Researcher: The target is a DUF1738 domain-containing protein from Clostridium sp., possibly just one domain of it: MSNREIISTEAMLRGFEYTGDNLFTFQEWKNRGYSVKKGEKAFLQTSIWKRTTKKDKDGKEISKMFMTKASLFTIDQVQLLN

The starting antibody Fv, with each chain numbered sequentially, is: VH: QVQLQESGPGLVKPSETLSLTCTVSGGSISSGKQYFGWIRQPPGKGLEWIGSIFTSGSTAYNPSLKSRVTISVDTSKNQFSLKMNSMTAADTAVYYCAREEYVRSSGRRLTLLPYMEYWGQGTLVTVSS VL: QSALTQPPSVSGAPGQRVAISCTGSSANIGGGEPVHWYQQLPRTAPKLLIYGNSNRASGVPDRFSGSQSGTSASLVITGLQPEDEADYFCQSVDSSLSALVFGTGTKVTVL

The predicted pose of the binder on its target:
Amino acid sequence: MSNREIISTEAMLRGFEYTGDNLFTFQEWKNRGYSVKKGEKAFLQTSIWKRTTKKDKDGKEISKMFMTKASLFTIDQVQLLN
Amino acid sequence: QVQLQESGPGLVKPSETLSLTCTVSGGSISSGKQYFGWIRQPPGKGLEWIGSIFTSGSTAYNPSLKSRVTISVDTSKNQFSLKMNSMTAADTAVYYCAREEYVRSSGRRLTLLPYMEYWGQGTLVTVSS
Amino acid sequence: QSALTQPPSVSGAPGQRVAISCTGSSANIGGGEPVHWYQQLPRTAPKLLIYGNSNRASGVPDRFSGSQSGTSASLVITGLQPEDEADYFCQSVDSSLSALVFGTGTKVTVL
């Protein structure tokens, strides 16, 4: 199950329509030029896939996927950085 | 004042596809964001959520049924629909459509508490050879 | 296999107090997911009683009340009336099943 499918399902179970661009982590919002408004708590906490690069015993880079907990904020919980 | 009514066949043969339609009256389903669900209840037993749909067409399904279920919406007819493939005797139940509602927390972000505020009357679907 | 468990039945005489438990887990009620309650009169569709743990739906008498603590929720009916004889279901979200889940149901009998 993809991260999009996971996030969309968990958001819909809580009455929020995920569009692909309206629910992100704190860091993802920051990378998009937004900050989380003061005092806001994450709308959704769920486990999502993350990719990491590790080296094998020969120094060759390999990509691994793992589940990690993410805290997601809606577009209504953020404001432009400026 | 919103009313929901299920329609479709009351008898389905094993292995065939169930098709049900929920007609909404007393308001347009294209007016604002609306969220609808299908729920079933085997005779004398409890309630099972089948899936839900926003009027935009976004869906969520009970994972135990997801491989057999398709929910769709037709805003021009003020209807949403359920298709369930590969019916068996275990699927005999009363099928309900419902409009899900949510409460908005005052003074801050939307707090969404999806609950089934408006229910149809239900329609019995029997799976029998 | 039910995520929310309720006693199969409870009973009381008119005027008495009955309580219906809804026992969940950290994947649902214990994780902060709200609980809703429905009344189902014989041969009718369910009707919303309580939403968001403790809020009464419109037109629901104040003798119905809901609460949540830990991994469980409770529906209490005080001043039990003959018309309260019905099935009662709790409902929440289960994050491990990724589903809306209903409780196993409780039949209230008025003696």

Modeller: All structures and outcomes here are model predictions, and none has been tested experimentally.

Researcher: Quick sanity check on heavy-chain R109Y: gain, loss, or wash?

Modeller: A predicted loss. This CDR-H3 arginine only brushes target E40, K41, A42 and Q77. The tyrosine mutant has no reliable pose, so contacts cannot explain the drop. Arginine stays.

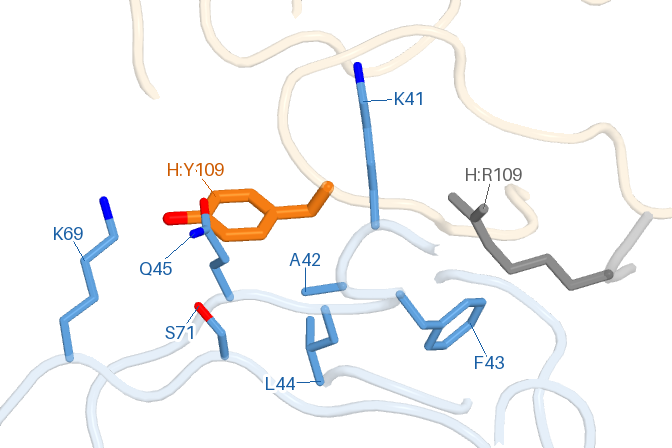
Heavy-chain R109Y, overlaid on the earlier design's pose, with the old side chain gray, the new one orange and target residues, including K41, A42 and F43, blue. The close-ups each come from a single predicted structure, whose polar contacts are dashed; only those that persist from model to model count as bonds in the text.

Researcher: Would heavy-chain P114A make the antibody bind any differently?

Modeller: Yes, more strongly in the model, so it becomes the baseline. Both residues rest against target R14 from CDR-H3, and heavy-chain L110 now reaches target T74. Removing proline's rigid ring may let the loop settle better.

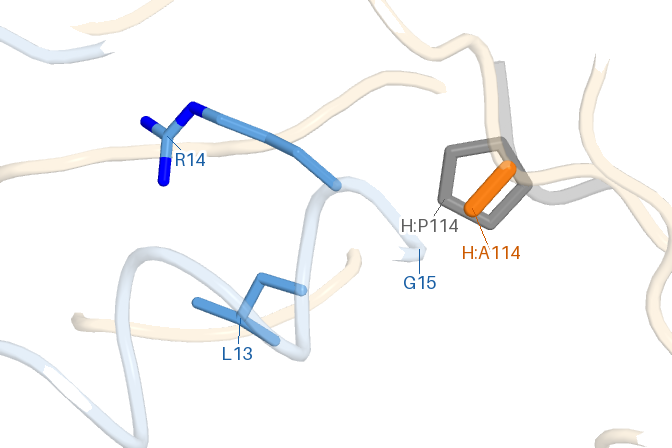
Heavy-chain P114A beside target L13, R14 and G15.

Researcher: Should heavy-chain R108L raise or lower binding relative to the baseline?

Modeller: Neither, most likely. This CDR-H3 arginine grazes target G39 and E40, and leucine grazes only E40. The charge seems to contribute little, and the edit is dropped.

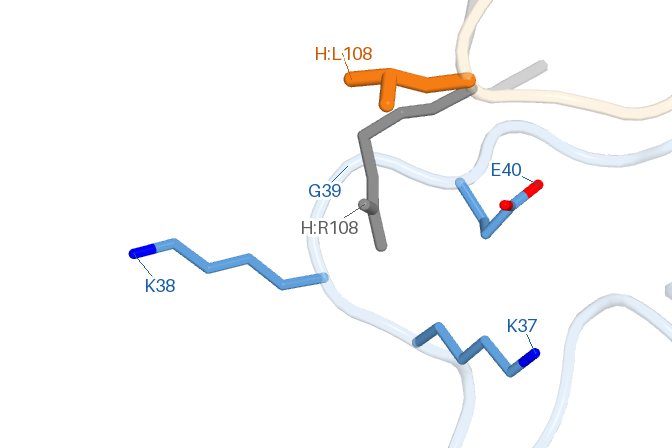
Heavy-chain R108L near target G39 and E40.

Researcher: Heavy-chain A114D: gain, loss, or wash?

Modeller: A computed loss, so alanine stays. Aspartate lies against target R14 and also G15, but forms no salt bridge with the arginine. An unpaired charge is probably costly in such close quarters.

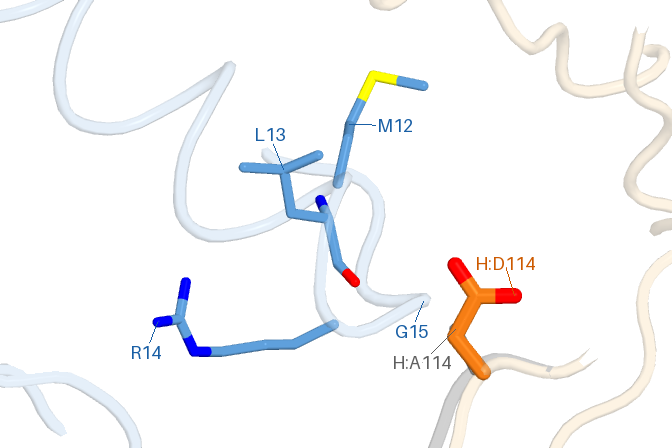
Heavy-chain A114D with target R14 and G15.

Researcher: Would heavy-chain F54S change binding?

Modeller: Yes, it is predicted to weaken it. The CDR-H2 phenylalanine covers target M12 and E17, which serine hardly reaches. Heavy-chain S58 also loses target M12, and heavy-chain R109 loses target K41. The broad ring apparently supplies useful packing, so it stays.

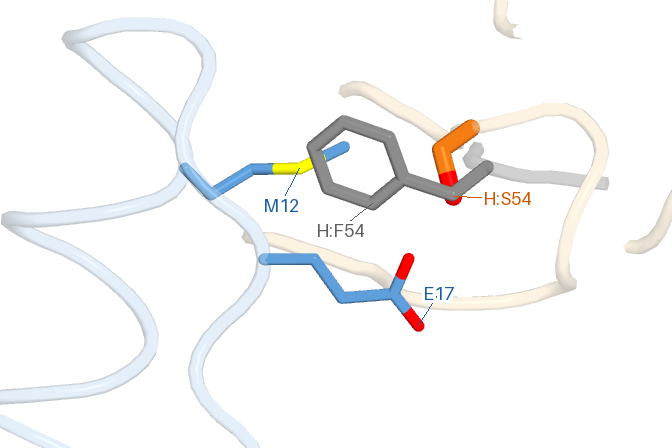
Heavy-chain F54S facing target M12 and E17.

Researcher: Is heavy-chain L112Y expected to raise or lower binding?

Modeller: Raise it, most likely, and it joins the baseline. Leucine in CDR-H3 sits against target F16 and F43. Tyrosine keeps both, adds target T74 and hydrogen-bonds to target D76. A ring with a polar tip seems to suit this aromatic patch with its acidic edge, even though heavy-chain S58 and L110 give up some packing.

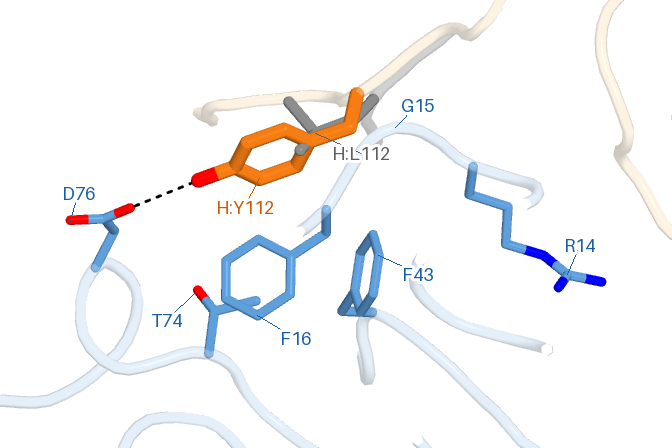
Heavy-chain L112Y among target F16, F43, T74 and D76.

Researcher: Quick check on light-chain E33D: gain, loss, or wash?

Modeller: A predicted wash. Either acid in CDR-L1 forms a salt bridge with target R14, so the shorter reach appears tolerable. Heavy-chain S58 regains packing against target E17 without clear benefit. Glutamate stays.

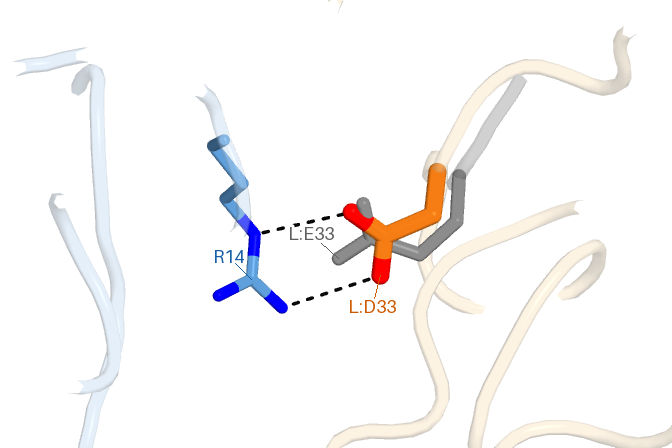
Light-chain E33D opposite target R14.

Researcher: Would heavy-chain Y112F+A114P bind differently from the baseline?

Modeller: Yes, more weakly by prediction, so neither edit is kept. Phenylalanine lacks the hydroxyl that bonds to target D76, and it leaves target F16, F43 and T74 for G15. Proline still meets target R14. In CDR-H1, heavy-chain Y35 shifts its hydrogen bond from the backbone of target M12 to that of G15. Either edit could be responsible.

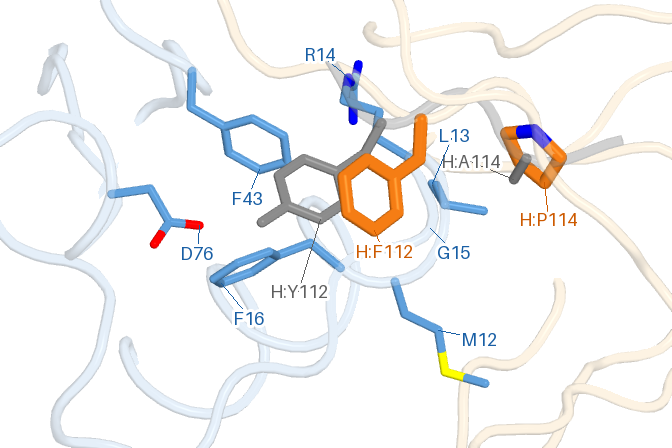
Heavy-chain Y112F+A114P with target R14, G15, F16, F43 and D76.

Researcher: Should heavy-chain Y102N + light-chain L100Q raise or lower binding?

Modeller: Raise it, the model suggests, and both enter the baseline. In CDR-H3, tyrosine only skims target G15, whereas asparagine nestles against it and hydrogen-bonds to its backbone, which glycine leaves accessible. In CDR-L3, glutamine gives up most of leucine's contact with target L13. The new bond is a plausible reason, but the two edits are not separated.

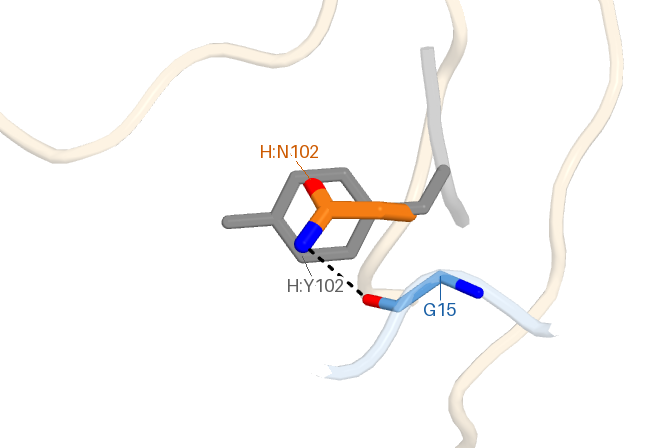
Heavy-chain Y102N next to target G15.

Researcher: Heavy-chain A114Q: gain, loss, or wash?

Modeller: A modelled loss, so it is set aside. Glutamine trades alanine's contact with target R14 for packing and a hydrogen bond at the target G15 backbone. Meanwhile, heavy-chain R109 loses a salt bridge to target E40, and light-chain V93 loses target R14. The longer side chain may unsettle its neighbours.

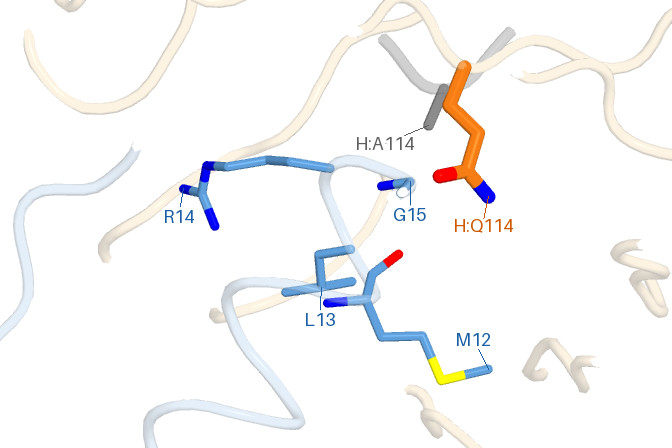
Heavy-chain A114Q alongside target R14 and G15.

Researcher: Would heavy-chain A114P on its own change binding?

Modeller: Yes, predicted binding is far weaker, and alanine stays. Proline touches target L13 and G15 as well as R14, yet the salt bridge from heavy-chain R109 to target E40 disappears. The ring may distort the loop despite the extra contacts. It could also account for the earlier Y112F+A114P result.

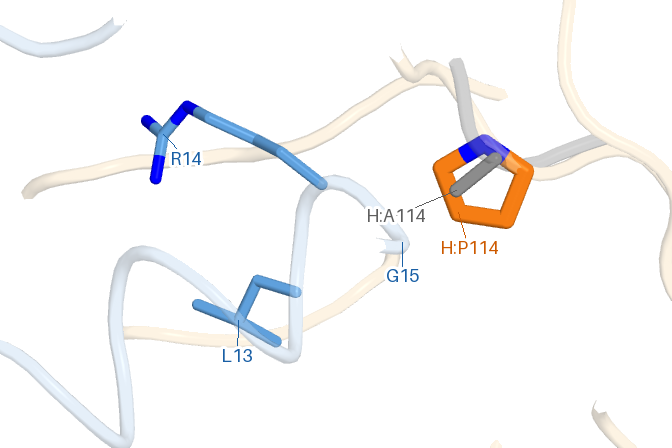
Heavy-chain A114P against target L13, R14 and G15.

Researcher: Would you expect heavy-chain A60W to raise or lower binding?

Modeller: Lower it sharply, so it is not kept. The CDR-H2 alanine sits against target M12, while tryptophan spreads over target T9, M12 and L13. Heavy-chain Y35 loses its packing on M12, and heavy-chain K33 loses its salt bridge to target E17. The bulk probably pushes these partners apart.

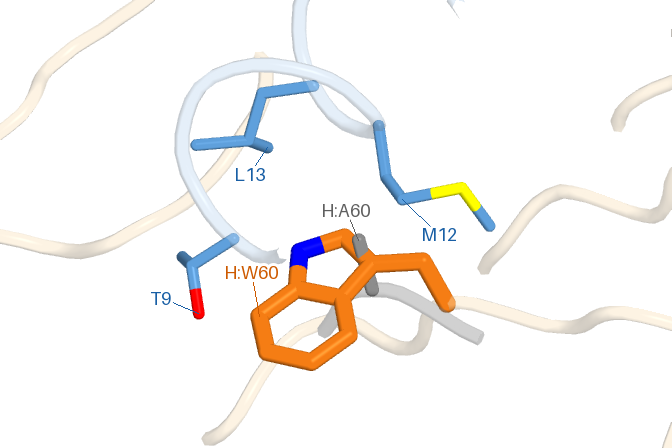
Heavy-chain A60W with target T9, M12 and L13.

Researcher: Sanity check on heavy-chain A114T + light-chain V93L: gain, loss, or wash?

Modeller: A large predicted loss, and both are dropped. Threonine makes only glancing contact around target R14, while leucine in CDR-L3 keeps valine's contacts with target L13 and R14. Heavy-chain Y35 and A60 lose packing on target M12, and the bridge to target E40 breaks. Crowding is plausible, though neither edit can be singled out.

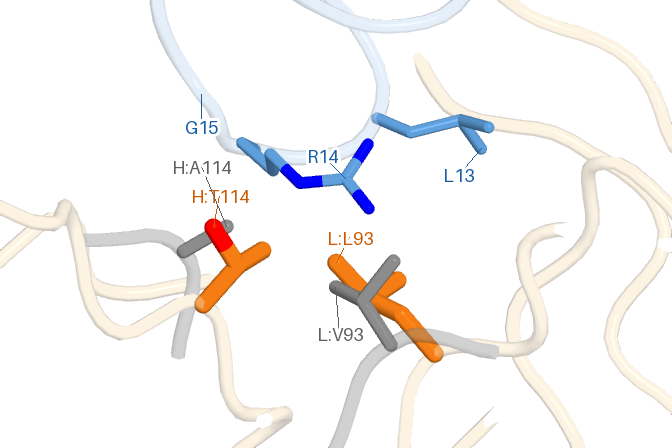
Heavy-chain A114T + light-chain V93L around target L13, R14 and G15.

Researcher: Would the heavy-chain Y112H mutant bind any differently?

Modeller: No, essentially the same in the model, so tyrosine stays. Histidine loses tyrosine's contact with target G15 but keeps target F16, F43 and the hydrogen bond to D76. That supports the idea that a ring with a hydrogen-bonding group fits here.

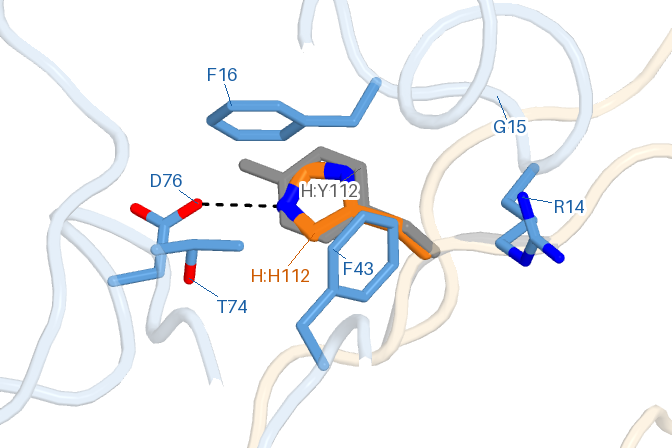
Heavy-chain Y112H near target F16, F43 and D76.

Researcher: Relative to the baseline, should heavy-chain E100L raise or lower binding?

Modeller: Raise it, by prediction, and it is carried forward. Neither residue at this CDR-H3 position holds a steady contact with the target, so the effect is presumably indirect, perhaps through support for the loop. Elsewhere, light-chain Q100 gains a hydrogen bond to the target L13 backbone, heavy-chain K33 packs against target E17, and heavy-chain Y35 loses target G15.

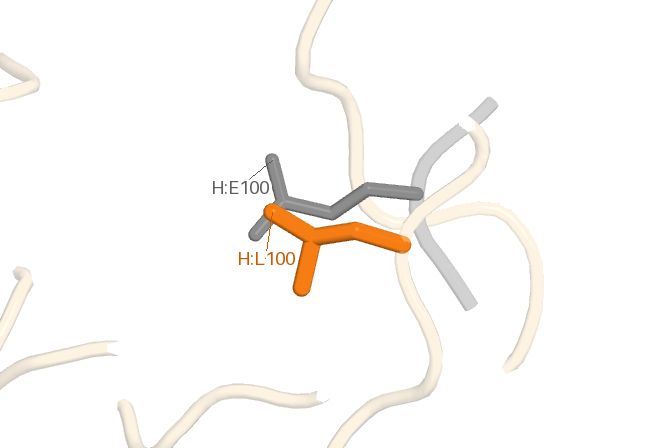
Heavy-chain E100L, with no target residue close enough to draw.

Researcher: Light-chain V93Y: gain, loss, or wash?

Modeller: A heavy predicted loss, so valine remains, tucked against target L13 and R14. The mutant cannot be placed with confidence, which makes it only a guess that tyrosine is too large.

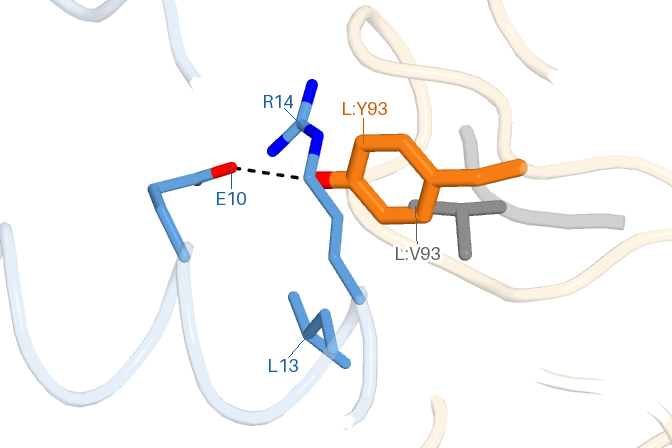
Light-chain V93Y by target E10, L13 and R14.

Researcher: Would heavy-chain N102S+Y112L alter binding?

Modeller: Yes, it is expected to weaken, and the baseline holds. Serine preserves asparagine's hydrogen bond to target G15. Leucine keeps target F16 and F43 but loses G15 and the bond to D76. The bridge to target E40 also goes, as does a backbone hydrogen bond between heavy-chain L113 and target R14. The earlier L112Y result points toward leucine as the cause, though serine may contribute.

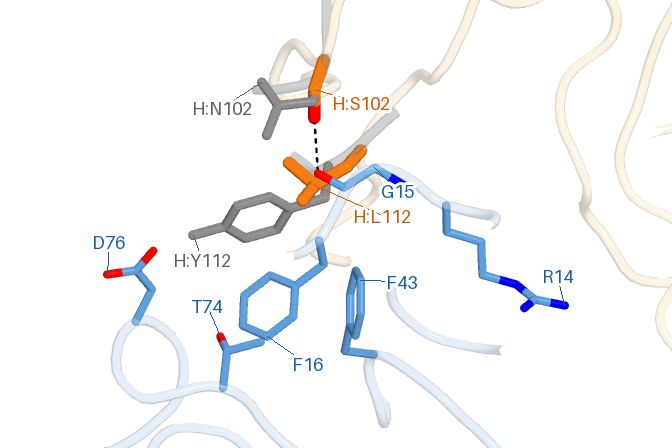
Heavy-chain N102S+Y112L with target G15, F16, F43 and D76.

Researcher: Should light-chain A99G raise or lower binding?

Modeller: Neither, most likely. Alanine and glycine both just graze target L13 from CDR-L3, so the methyl group seems unimportant. Alanine stays.

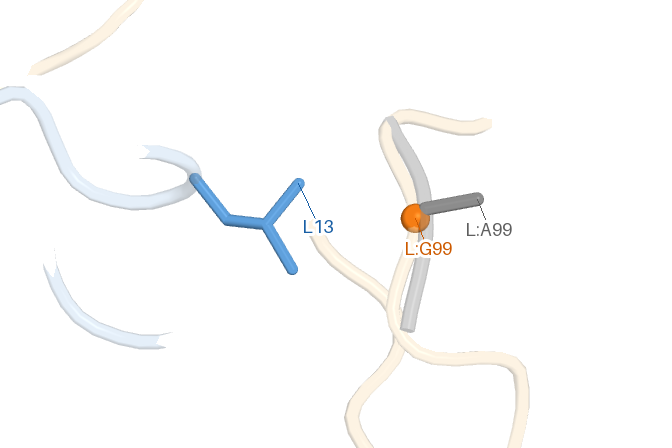
Light-chain A99G near target L13.

Researcher: Which design is best overall?

Modeller: The one with heavy-chain E100L+Y102N+L112Y+P114A and light-chain L100Q. It is predicted to bind far better than the start, with a confidently modelled interface. Its sequence is: VH: QVQLQESGPGLVKPSETLSLTCTVSGGSISSGKQYFGWIRQPPGKGLEWIGSIFTSGSTAYNPSLKSRVTISVDTSKNQFSLKMNSMTAADTAVYYCARLENVRSSGRRLTYLAYMEYWGQGTLVTVSS VL: QSALTQPPSVSGAPGQRVAISCTGSSANIGGGEPVHWYQQLPRTAPKLLIYGNSNRASGVPDRFSGSQSGTSASLVITGLQPEDEADYFCQSVDSSLSAQVFGTGTKVTVL

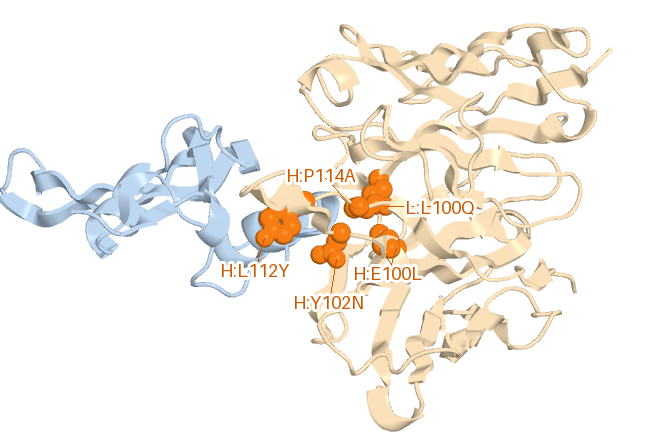
The final complex, with the target pale blue, the binder pale orange and side chains that differ from the start as orange spheres.

Researcher: So what does this target want from a binder?

Modeller: The predictions favor a close fit around the target's M12 to E17 stretch, where a helix runs into a loop. Heavy-chain Y35, F54 and A60 surround target M12, with a large ring preferred at 54 and a small side chain at 60. Heavy-chain W49 and light-chain V93 cover target L13. Heavy-chain N102 and L113 and light-chain Q100 hydrogen-bond to the backbone of this stretch.

Around that core, the models pair target R14 with an acid at light-chain 33, target E17 with heavy-chain K33, S56 and S58, target E40 with heavy-chain R109, and target E10 with light-chain S98. Heavy-chain 112 does best with tyrosine or histidine, which lie against target F16 and F43 while bonding to D76. Away from direct contact, leucine is favored over glutamate at heavy-chain 100.

The predictions argue against proline or larger replacements for alanine at heavy-chain 114, and against bulky aromatics at heavy-chain 60 or light-chain 93. Extra contacts at one position can come at the cost of established ones nearby.